The target is a CopG family ribbon-helix-helix protein from Paracoccaceae.

Target sequence: MSYILKLPAERGEQLRQIAAAKNKTVPEIIGDYIRAEIDAQTIPADLPGVEVETTPSELKIIMPGFEGAVPLSQVRILTSALRRADDEAAPEGKEHIRNLRAGIAALSGVSVKRMGGGLKLVSPITGRKYPMAFGVAADLADQIDRATE

Starting binder sequence: NNSEEKEKKLIKMIDYLEEDIELVEEAIKSRKEMLKKAEASSDSDEKRIKFLKSKIKALEKLLKDIKKALKKTKEELRRNREEMARRREEASQ

Computed backbone of the complex, before any changes:
């Protein structure tokens, strides 16, 4: 799930300096660079180890240790949740908005739950969880959109 | 600038609520199509029809609540913009 990269001390410190200057974490800086390379078509846009399959009735998402299925009519609920997860405008202290979001989320066959600096996908059938960074979740939403075009 | 940041958050919230309306309307339409097929079929049981009707009713209530929240949020944005306009006019004297 996580990946450890050993860098020369000078490069690690330089990454921290860039992150501080841009008000981001080091993983976010690396993610921004990777997105730029995807946009330049240096590597494919689809996430490694993530399979997205469609049938006429459903979308199936397969990752290491996780499998989930969503009716095609409800795919936009999932992609919306993936893209919104990092939003600071979350309605803290506004119970009725939280209730509305919970009602909308209940329409999806795969749960998206916030956790710390990222999120996790939860299969309601198996109870299995797949944690991911917010940027990776946005890329997954894009991958899903491409598969359902 | 605090008012400008508040405006950005309100606009984003409005965008989300408008998207939520689209999502729920799509869910309602899908279930109404399923209900129409179930009612037309000689093989459909009454239990499935009752379930679909109940789900549609719940979704229609959710839609009403989202629209109410959107109206309130749009009003809050209008008030915030009026406040910023007053501050700009006062600053130009």
């Amino acid at each position: 799930m996580s990946y450890i990269l050993k860098l020369p001390a000078e490069r690690g410190e330089q990454l921290r300096q860039i992150a501080a200057a841009k008000n981001k974490t080091v993983p976010e800086i690396i993610g921004d660079y990777i997105r730029a390379e995807i946009d330049a078509q240096t590597i494919p846009a689809d996430l490694p180890g993530v399979e997205v399959e469609t049938t006429p009735s459903e979308l199936k998402i397969i990752m290491p240790g996780f499998e989930g299925a969503v009716p095609l009519s409800q795919v936009r609920i999932l992609t919306s949740a993936l893209r919104r997860a990092d939003d600071e405008a979350a309605p803290e202290g506004k119970e009725h908005i939280r209730n509305l979001r919970a009602g909308i989320a209940a329409l999806s066959g795969v749960s998206v739950k916030r956790m710390g600096g990222g999120l996790k996908l939860v299969s309601p059938i198996t109870g299995r969880k797949y944690p991911m960074a917010f940027g990776v979740a946005a890329d997954l939403a894009d991958q899903i959109d491409r598969a359902t075009e | 600038n605090n008012s400008e940041e508040k405006e950005k958050k309100l606009i984003k919230m409005i965008d989300y609520l408008e998207e939520d309306i689209e999502l729920v309307e799509e869910a309602i339409k899908s279930r109404k199509e399923m209900l129409k097929k179930a009612e037309a079929s000689s093989d459909s049981d009454e239990k499935r029809i009752k379930f679909l009707k109940s789900k549609i009713k719940a979704l229609e209530k959710l839609l009403k609540d989202i629209k109410k929240a959107l109206k309130k949020t749009k009003e809050e944005l209008r008030r915030n913009r009026e406040e910023m306009a007053r501050r700009r006019e006062e600053a130009s004297q």

All structures and outcomes here are computed predictions, and none has been confirmed by experiment.

## Design 1

Applied to the starting binder, the first baseline, Tyr16Asn, Asp20Ser, Leu23Phe and Leu59Val are predicted to strongly disfavor binding. The variant has no reliable placement. In the baseline, Tyr16 lies against the target's Arg84 and Asp87, Asp20 forms a salt bridge with that arginine, and the two leucines touch the target's Ile77 and Leu107, respectively. Any of these could matter.

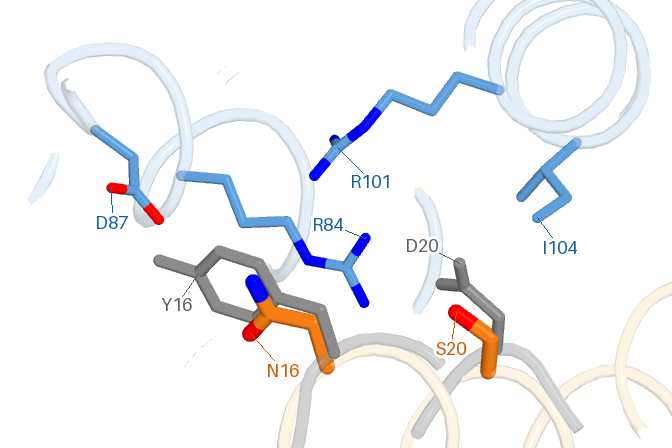
Tyr16Asn and Asp20Ser are overlaid on the baseline pose near target Arg84 and Asp87, with old side chains gray, new ones orange and target residues blue. Throughout, dashed lines are the polar contacts of just the one model drawn; the description keeps to bonds found in a majority of the models.

## Design 2

Lys12Asn, Tyr16Arg, Ala69Leu and Glu76Asp may make the binder far less potent, by prediction. Its position becomes uncertain. The first swap removes a salt bridge to the target's Asp87, and the second puts a positive charge where the ring met the target's Arg84. Both are likelier causes than the helix 2 swaps, at positions with little or no contact.

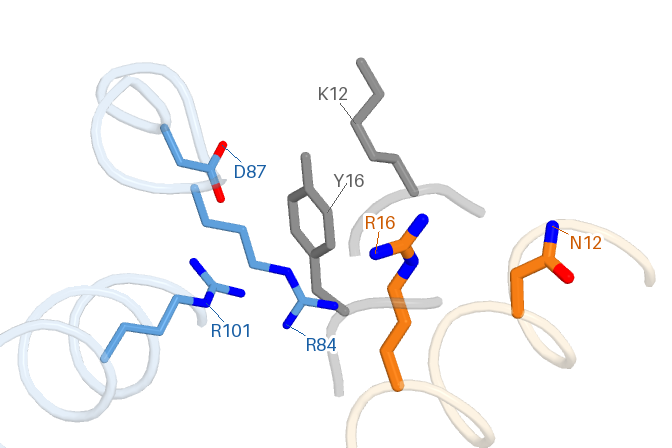
Tyr16Arg and Lys12Asn are shown with target Arg84, Asp87 and Arg101.

## Design 3

Set against the baseline, the Ala27Lys, Lys55Pro, Leu62Ile and Asp65Ala variant has far inferior predicted binding. No dependable complex emerges. Only Leu62 had substantial contact, with the target's Leu100, though a proline could also distort helix 2.

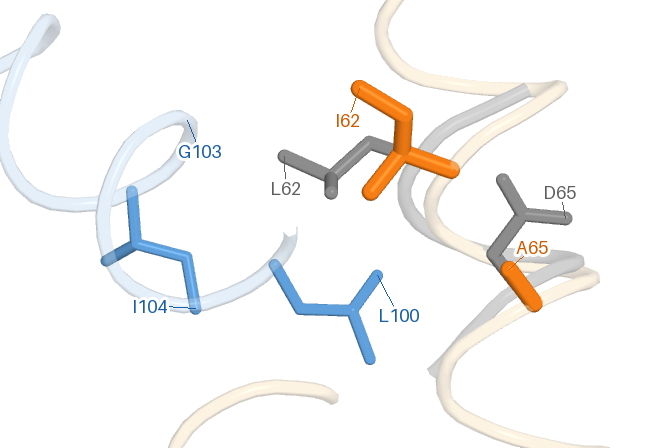
Leu62Ile and Asp65Ala are overlaid on the baseline pose near target Leu100 and Ile104.

## Design 4

Leu23Asn alone is predicted to disfavor binding. Leu23, in helix 1, rests against the target's Arg76 and Ile77, and the variant cannot be placed with confidence. In this pose, a smaller polar side chain probably gives up useful hydrophobic contact.

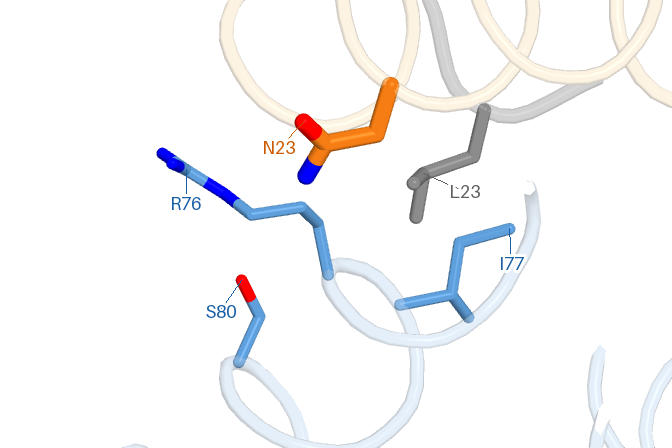
Leu23Asn is shown with target Arg76, Ile77 and Ser80.

## Design 5

Asp20Ala is expected to render the binder far less potent. Alanine cannot form the salt bridge from helix 1 to the target's Arg84, and the docking becomes unreliable. This single swap suggests that the charge pair anchors the interface.

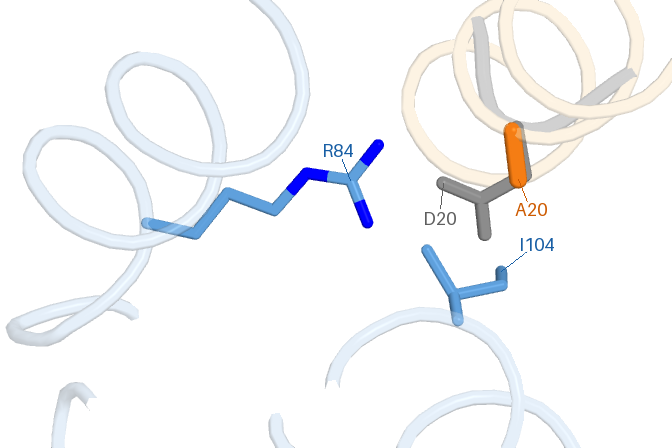
Asp20Ala is overlaid on the baseline pose near target Arg84 and Ile104.

## Design 6

The Met13Gln, Leu23Asn, Arg31Asp and Ala58Leu variant shows far superior predicted binding and becomes the baseline. The binder shifts on the target. Asn23 leaves the target's Ile77 but hydrogen-bonds to its Ser80, Asp31 hydrogen-bonds to its Ser73, and Gln13 settles against its Ala89. Leu58 only grazes the surface.

Elsewhere, binder Leu17, Phe51 and Lys55 pick up target Pro91, Leu107 and Gln74, respectively, while binder Leu59 and Ile66 lose hydrophobic contacts. Since Leu23Asn fares worse alone, its value seems to depend on the accompanying swaps or the shifted pose.

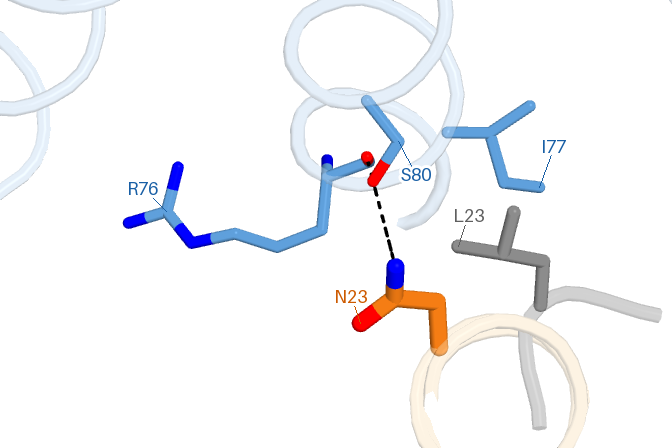
Leu23Asn is shown with target Arg76, Ile77 and Ser80.

## Design 7

Applied to the new baseline, Leu17Ile disfavors binding in the prediction. Leucine reaches from helix 1 to the target's loop at Pro91, which isoleucine only brushes, and the binder's Tyr16 also loses the target's Ala89. Branching nearer the backbone apparently fits this loop less well.

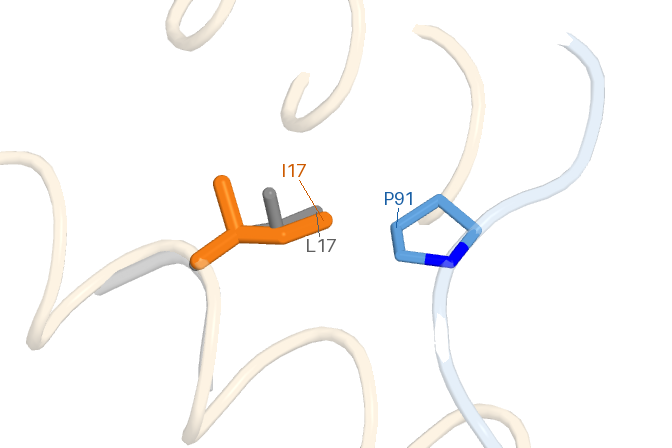
Leu17Ile is shown with target Pro91.

## Design 8

Tyr16Glu is expected to make the binder far less potent. Tyrosine spreads across the target's Arg84, Asp87 and Ala89 through Pro91, hydrogen-bonding to Asp87. Glutamate keeps only the arginine contact and brings its negative charge close to Asp87. Binder residues 12, 13 and 17 also let go of the loop. Lost ring surface and repulsion probably outweigh the contacts gained elsewhere.

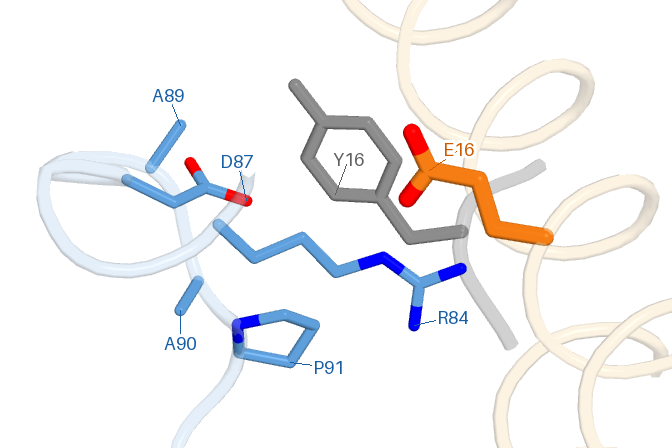
Tyr16Glu is shown with target Arg84, Asp87, Ala89, Ala90 and Pro91.

## Design 9

The Asp20Tyr variant has far inferior predicted binding. In this baseline, Asp20 pairs with both Arg84 and Arg101 of the target, and with tyrosine no trustworthy pose remains. Small and large neutral replacements both fare badly, which points to the negative charge.

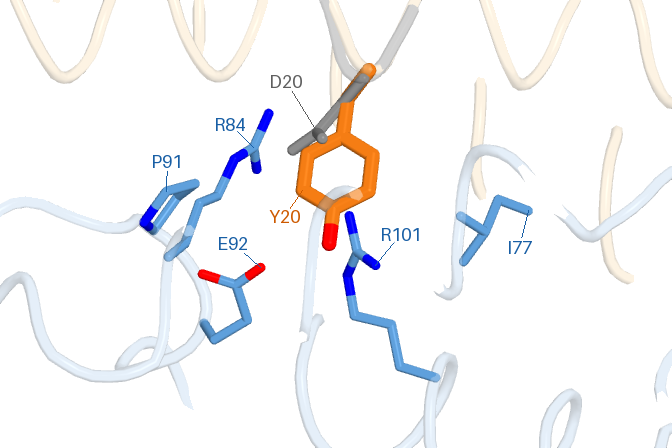
Asp20Tyr is overlaid on the baseline pose near target Arg84, Pro91 and Arg101.

## Design 10

Together, Gln13Arg, Phe51Tyr, Lys55Ala and Lys61Glu are predicted to be roughly binding-neutral, and the baseline stays. Arg13 moves from the target's Ala89 to its Pro91, while Tyr51 and Ala55 still touch its Leu107. The binder gives up hydrogen bonds to target Gln74 and Ser80, along with position 61's contact with target Leu100. These losses are either minor or offset.

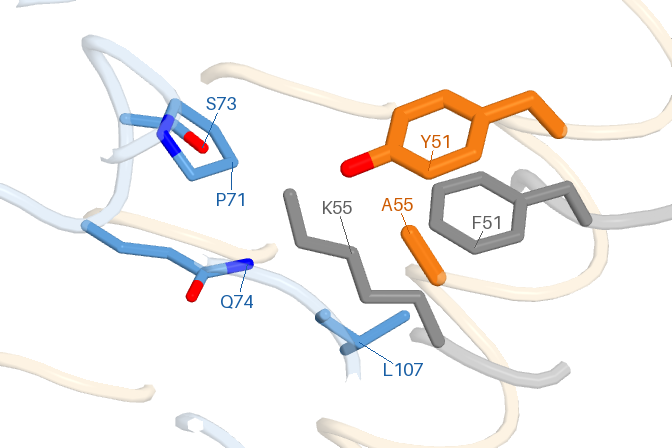
Lys55Ala and Phe51Tyr are shown with target Pro71, Gln74 and Leu107.

## Design 11

Glu26Asn, Lys64Gly, Asp65Glu and Lys72Glu are expected to render the binder more potent, and all are carried forward. In helix 2, the longer Glu65 hydrogen-bonds to the target's His96 and touches its Ile97 instead of Leu100. Glu72 comes just within reach of the target's Lys94, while positions 26 and 64 have no lasting contact. Binder Leu58 also gains target Ile104, though Gln13 and Leu62 lose some packing. Glu65 is a plausible contributor, but is not tested alone.

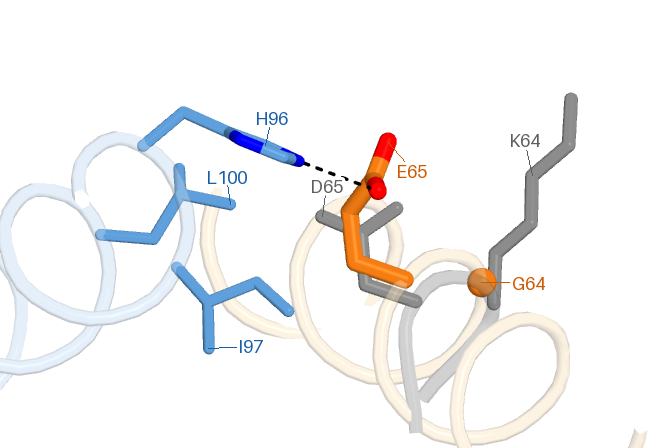
Asp65Glu and Lys64Gly are shown with target His96, Ile97 and Leu100.

## Design 12

Against that baseline, the Lys9Arg, Tyr16Phe, Phe51Pro and Leu59Gly variant has inferior predicted binding. Phe16 keeps the ring contacts but lacks the hydroxyl that bonds to the target's Asp87. Pro51 and Gly59 largely withdraw from the target's Leu107 and Ile104, and both may weaken helix 2. Arg9 touches the target's Ala89 as lysine did. The hydroxyl's share of the loss is unclear.

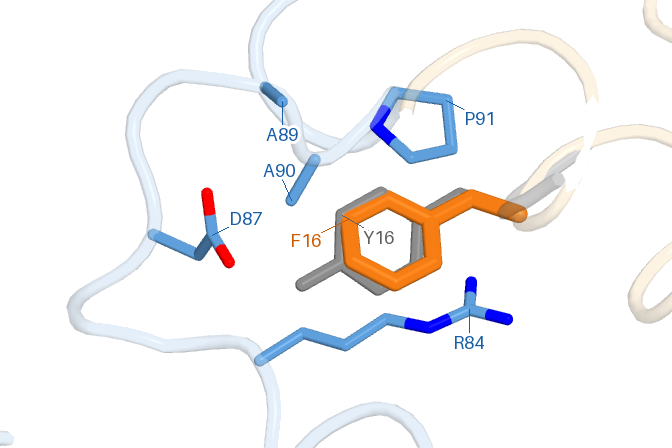
Tyr16Phe is shown with target Arg84, Asp87 and Pro91.

## Design 13

Leu17Asn, Glu19Asp, Leu59Val and Glu65Lys are predicted to strongly disfavor binding. The shorter Asp19 loses both the salt bridge to the target's Arg84 and the hydrogen bond to its Ser80. Asn17 scarcely reaches the target's Pro91, and Lys65 stays beside its His96 without a hydrogen bond. Val59 preserves contact with target Ile104, making it the least obvious cause.

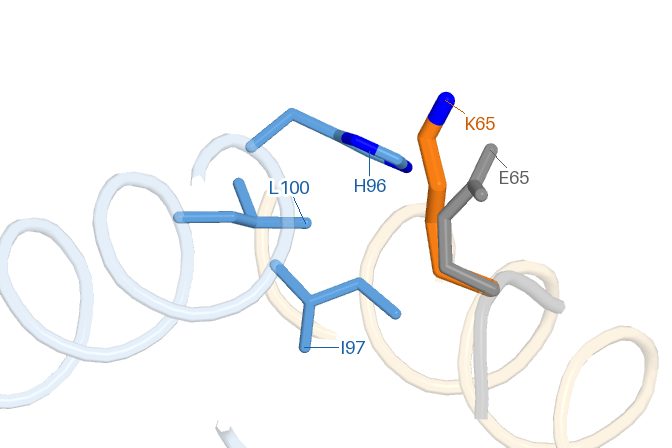
Glu65Lys is shown with target His96, Ile97 and Leu100.

## Design 14

Lys9Thr is expected to leave the binder about equally potent, and is not kept. Both side chains touch the target's Ala89, and the binder's Gln13 adds contact with target Pro91. This spot in helix 1 seems not to need length or charge.

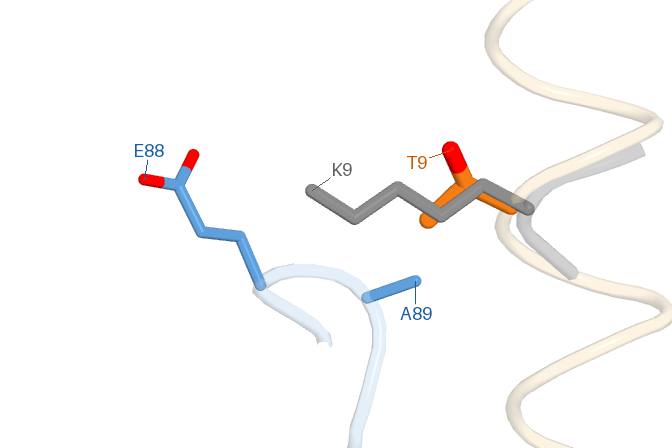
Lys9Thr is shown with target Glu88 and Ala89.

## Design 15

The Lys9Ser, Gln13Leu, Leu58Val and Ile66Leu variant shows far inferior predicted binding. Leu13 touches the target's Pro91, but its side chain cannot replace glutamine's hydrogen bond to the backbone of target Ala89, and Ser9 only skims that alanine. Val58 loses the target's Ile104, while position 66 had little contact to lose. Loosening both helices at once may explain the drop.

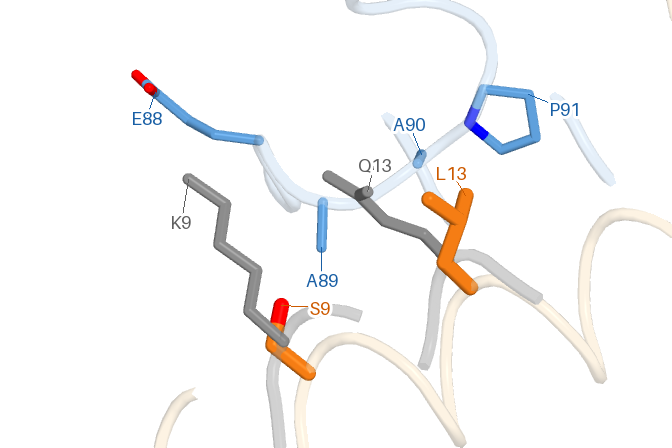
Gln13Leu and Lys9Ser are shown with target Ala89, Ala90 and Pro91.

## Design 16

Lys55Gln is predicted to favor binding and joins the baseline. Like lysine, this helix 2 glutamine hydrogen-bonds to the target's Gln74 and lies against its Leu107, so its own contacts do not explain the gain. Binder Ala27 and Phe51 now meet target Ser73 and Pro71, respectively, suggesting that the neutral amide allows a closer fit.

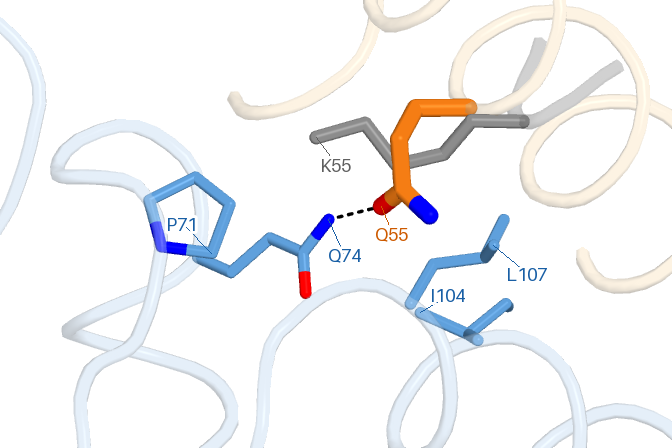
Lys55Gln is shown with target Pro71, Gln74 and Leu107.

## Design 17

Lys9His, Tyr16Ser, Leu62Ile and Glu65Gln may render the binder far less potent, by prediction. The pose shifts. Ser16 retains only a backbone hydrogen bond to the target's Arg84, and His9 moves from the target's Ala89 to its Pro91. Ile62 loses close contact with target Arg101 and Ile104, and Gln65 with target His96 and Ile97. The missing ring is a likely cause, though not isolated here.

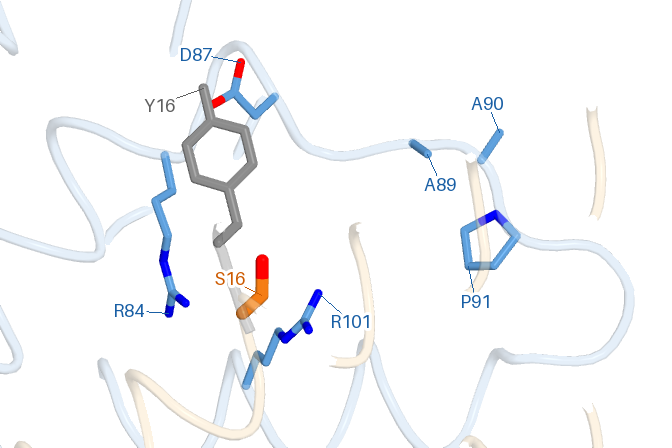
Tyr16Ser is shown with target Arg84, Asp87 and Pro91.

## Design 18

Set against the baseline, the Gln13His, Glu19Arg, Asn23Arg and Ser30Tyr variant has far inferior predicted binding. No convincing placement is found. The new arginines replace residues that contacted the target's Arg84 and Arg76, so repulsion is plausible. Tyr30 may also crowd the target's Ser73, and His13 may not keep the bond to its Ala89.

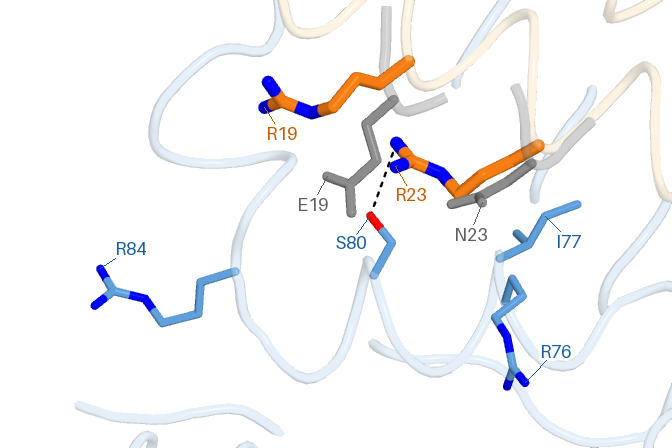
Asn23Arg and Glu19Arg are shown with target Arg76, Ser80 and Arg84.

## What the target favors

The best binder is design 16, which accumulates the swaps of designs 6, 11 and 16. Its interface is confidently modelled, and its predicted binding is far better than the starting binder's.

Final sequence: NNSEEKEKKLIKQIDYLEEDIENVENAIKSDKEMLKKAEASSDSDEKRIKFLKSQIKLLEKLLGEIKKALKETKEELRRNREEMARRREEASQ

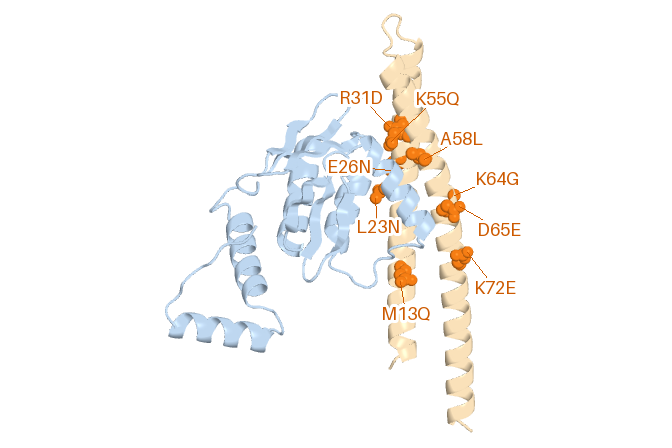
The final complex shows the target in pale blue and the binder in pale orange, with side chains that differ from the start as orange spheres.

Single swaps give the firmest guidance, mostly in helix 1. The predictions favor Asp20 against the target's Arg84 and Arg101, Tyr16 across its Arg84 and the loop from Asp87 to Pro91, and leucine over isoleucine at binder position 17. In helix 2, they prefer glutamine to lysine at position 55, beside the target's Gln74. Binder position 9 accepts either lysine or threonine.

Grouped swaps give more tentative support to the rest. The favored binder pairs Lys12 with target Asp87, Glu19 with target Arg84, Glu65 with target His96 and Glu72 with target Lys94. Its polar Gln13, Asn23 and Asp31 supply hydrogen bonds, although Asn23 depends on context. Its hydrophobic Phe51, Leu58, Leu59 and Leu62 cover the target's Ile104 and Leu107 patch.

The predictions argue against neutralizing binder position 20 or placing an acid at position 16. Less conclusively, they also disfavor positive charges facing the target's arginines, shorter side chains at positions 19 and 58, and proline in the contacting stretch of helix 2.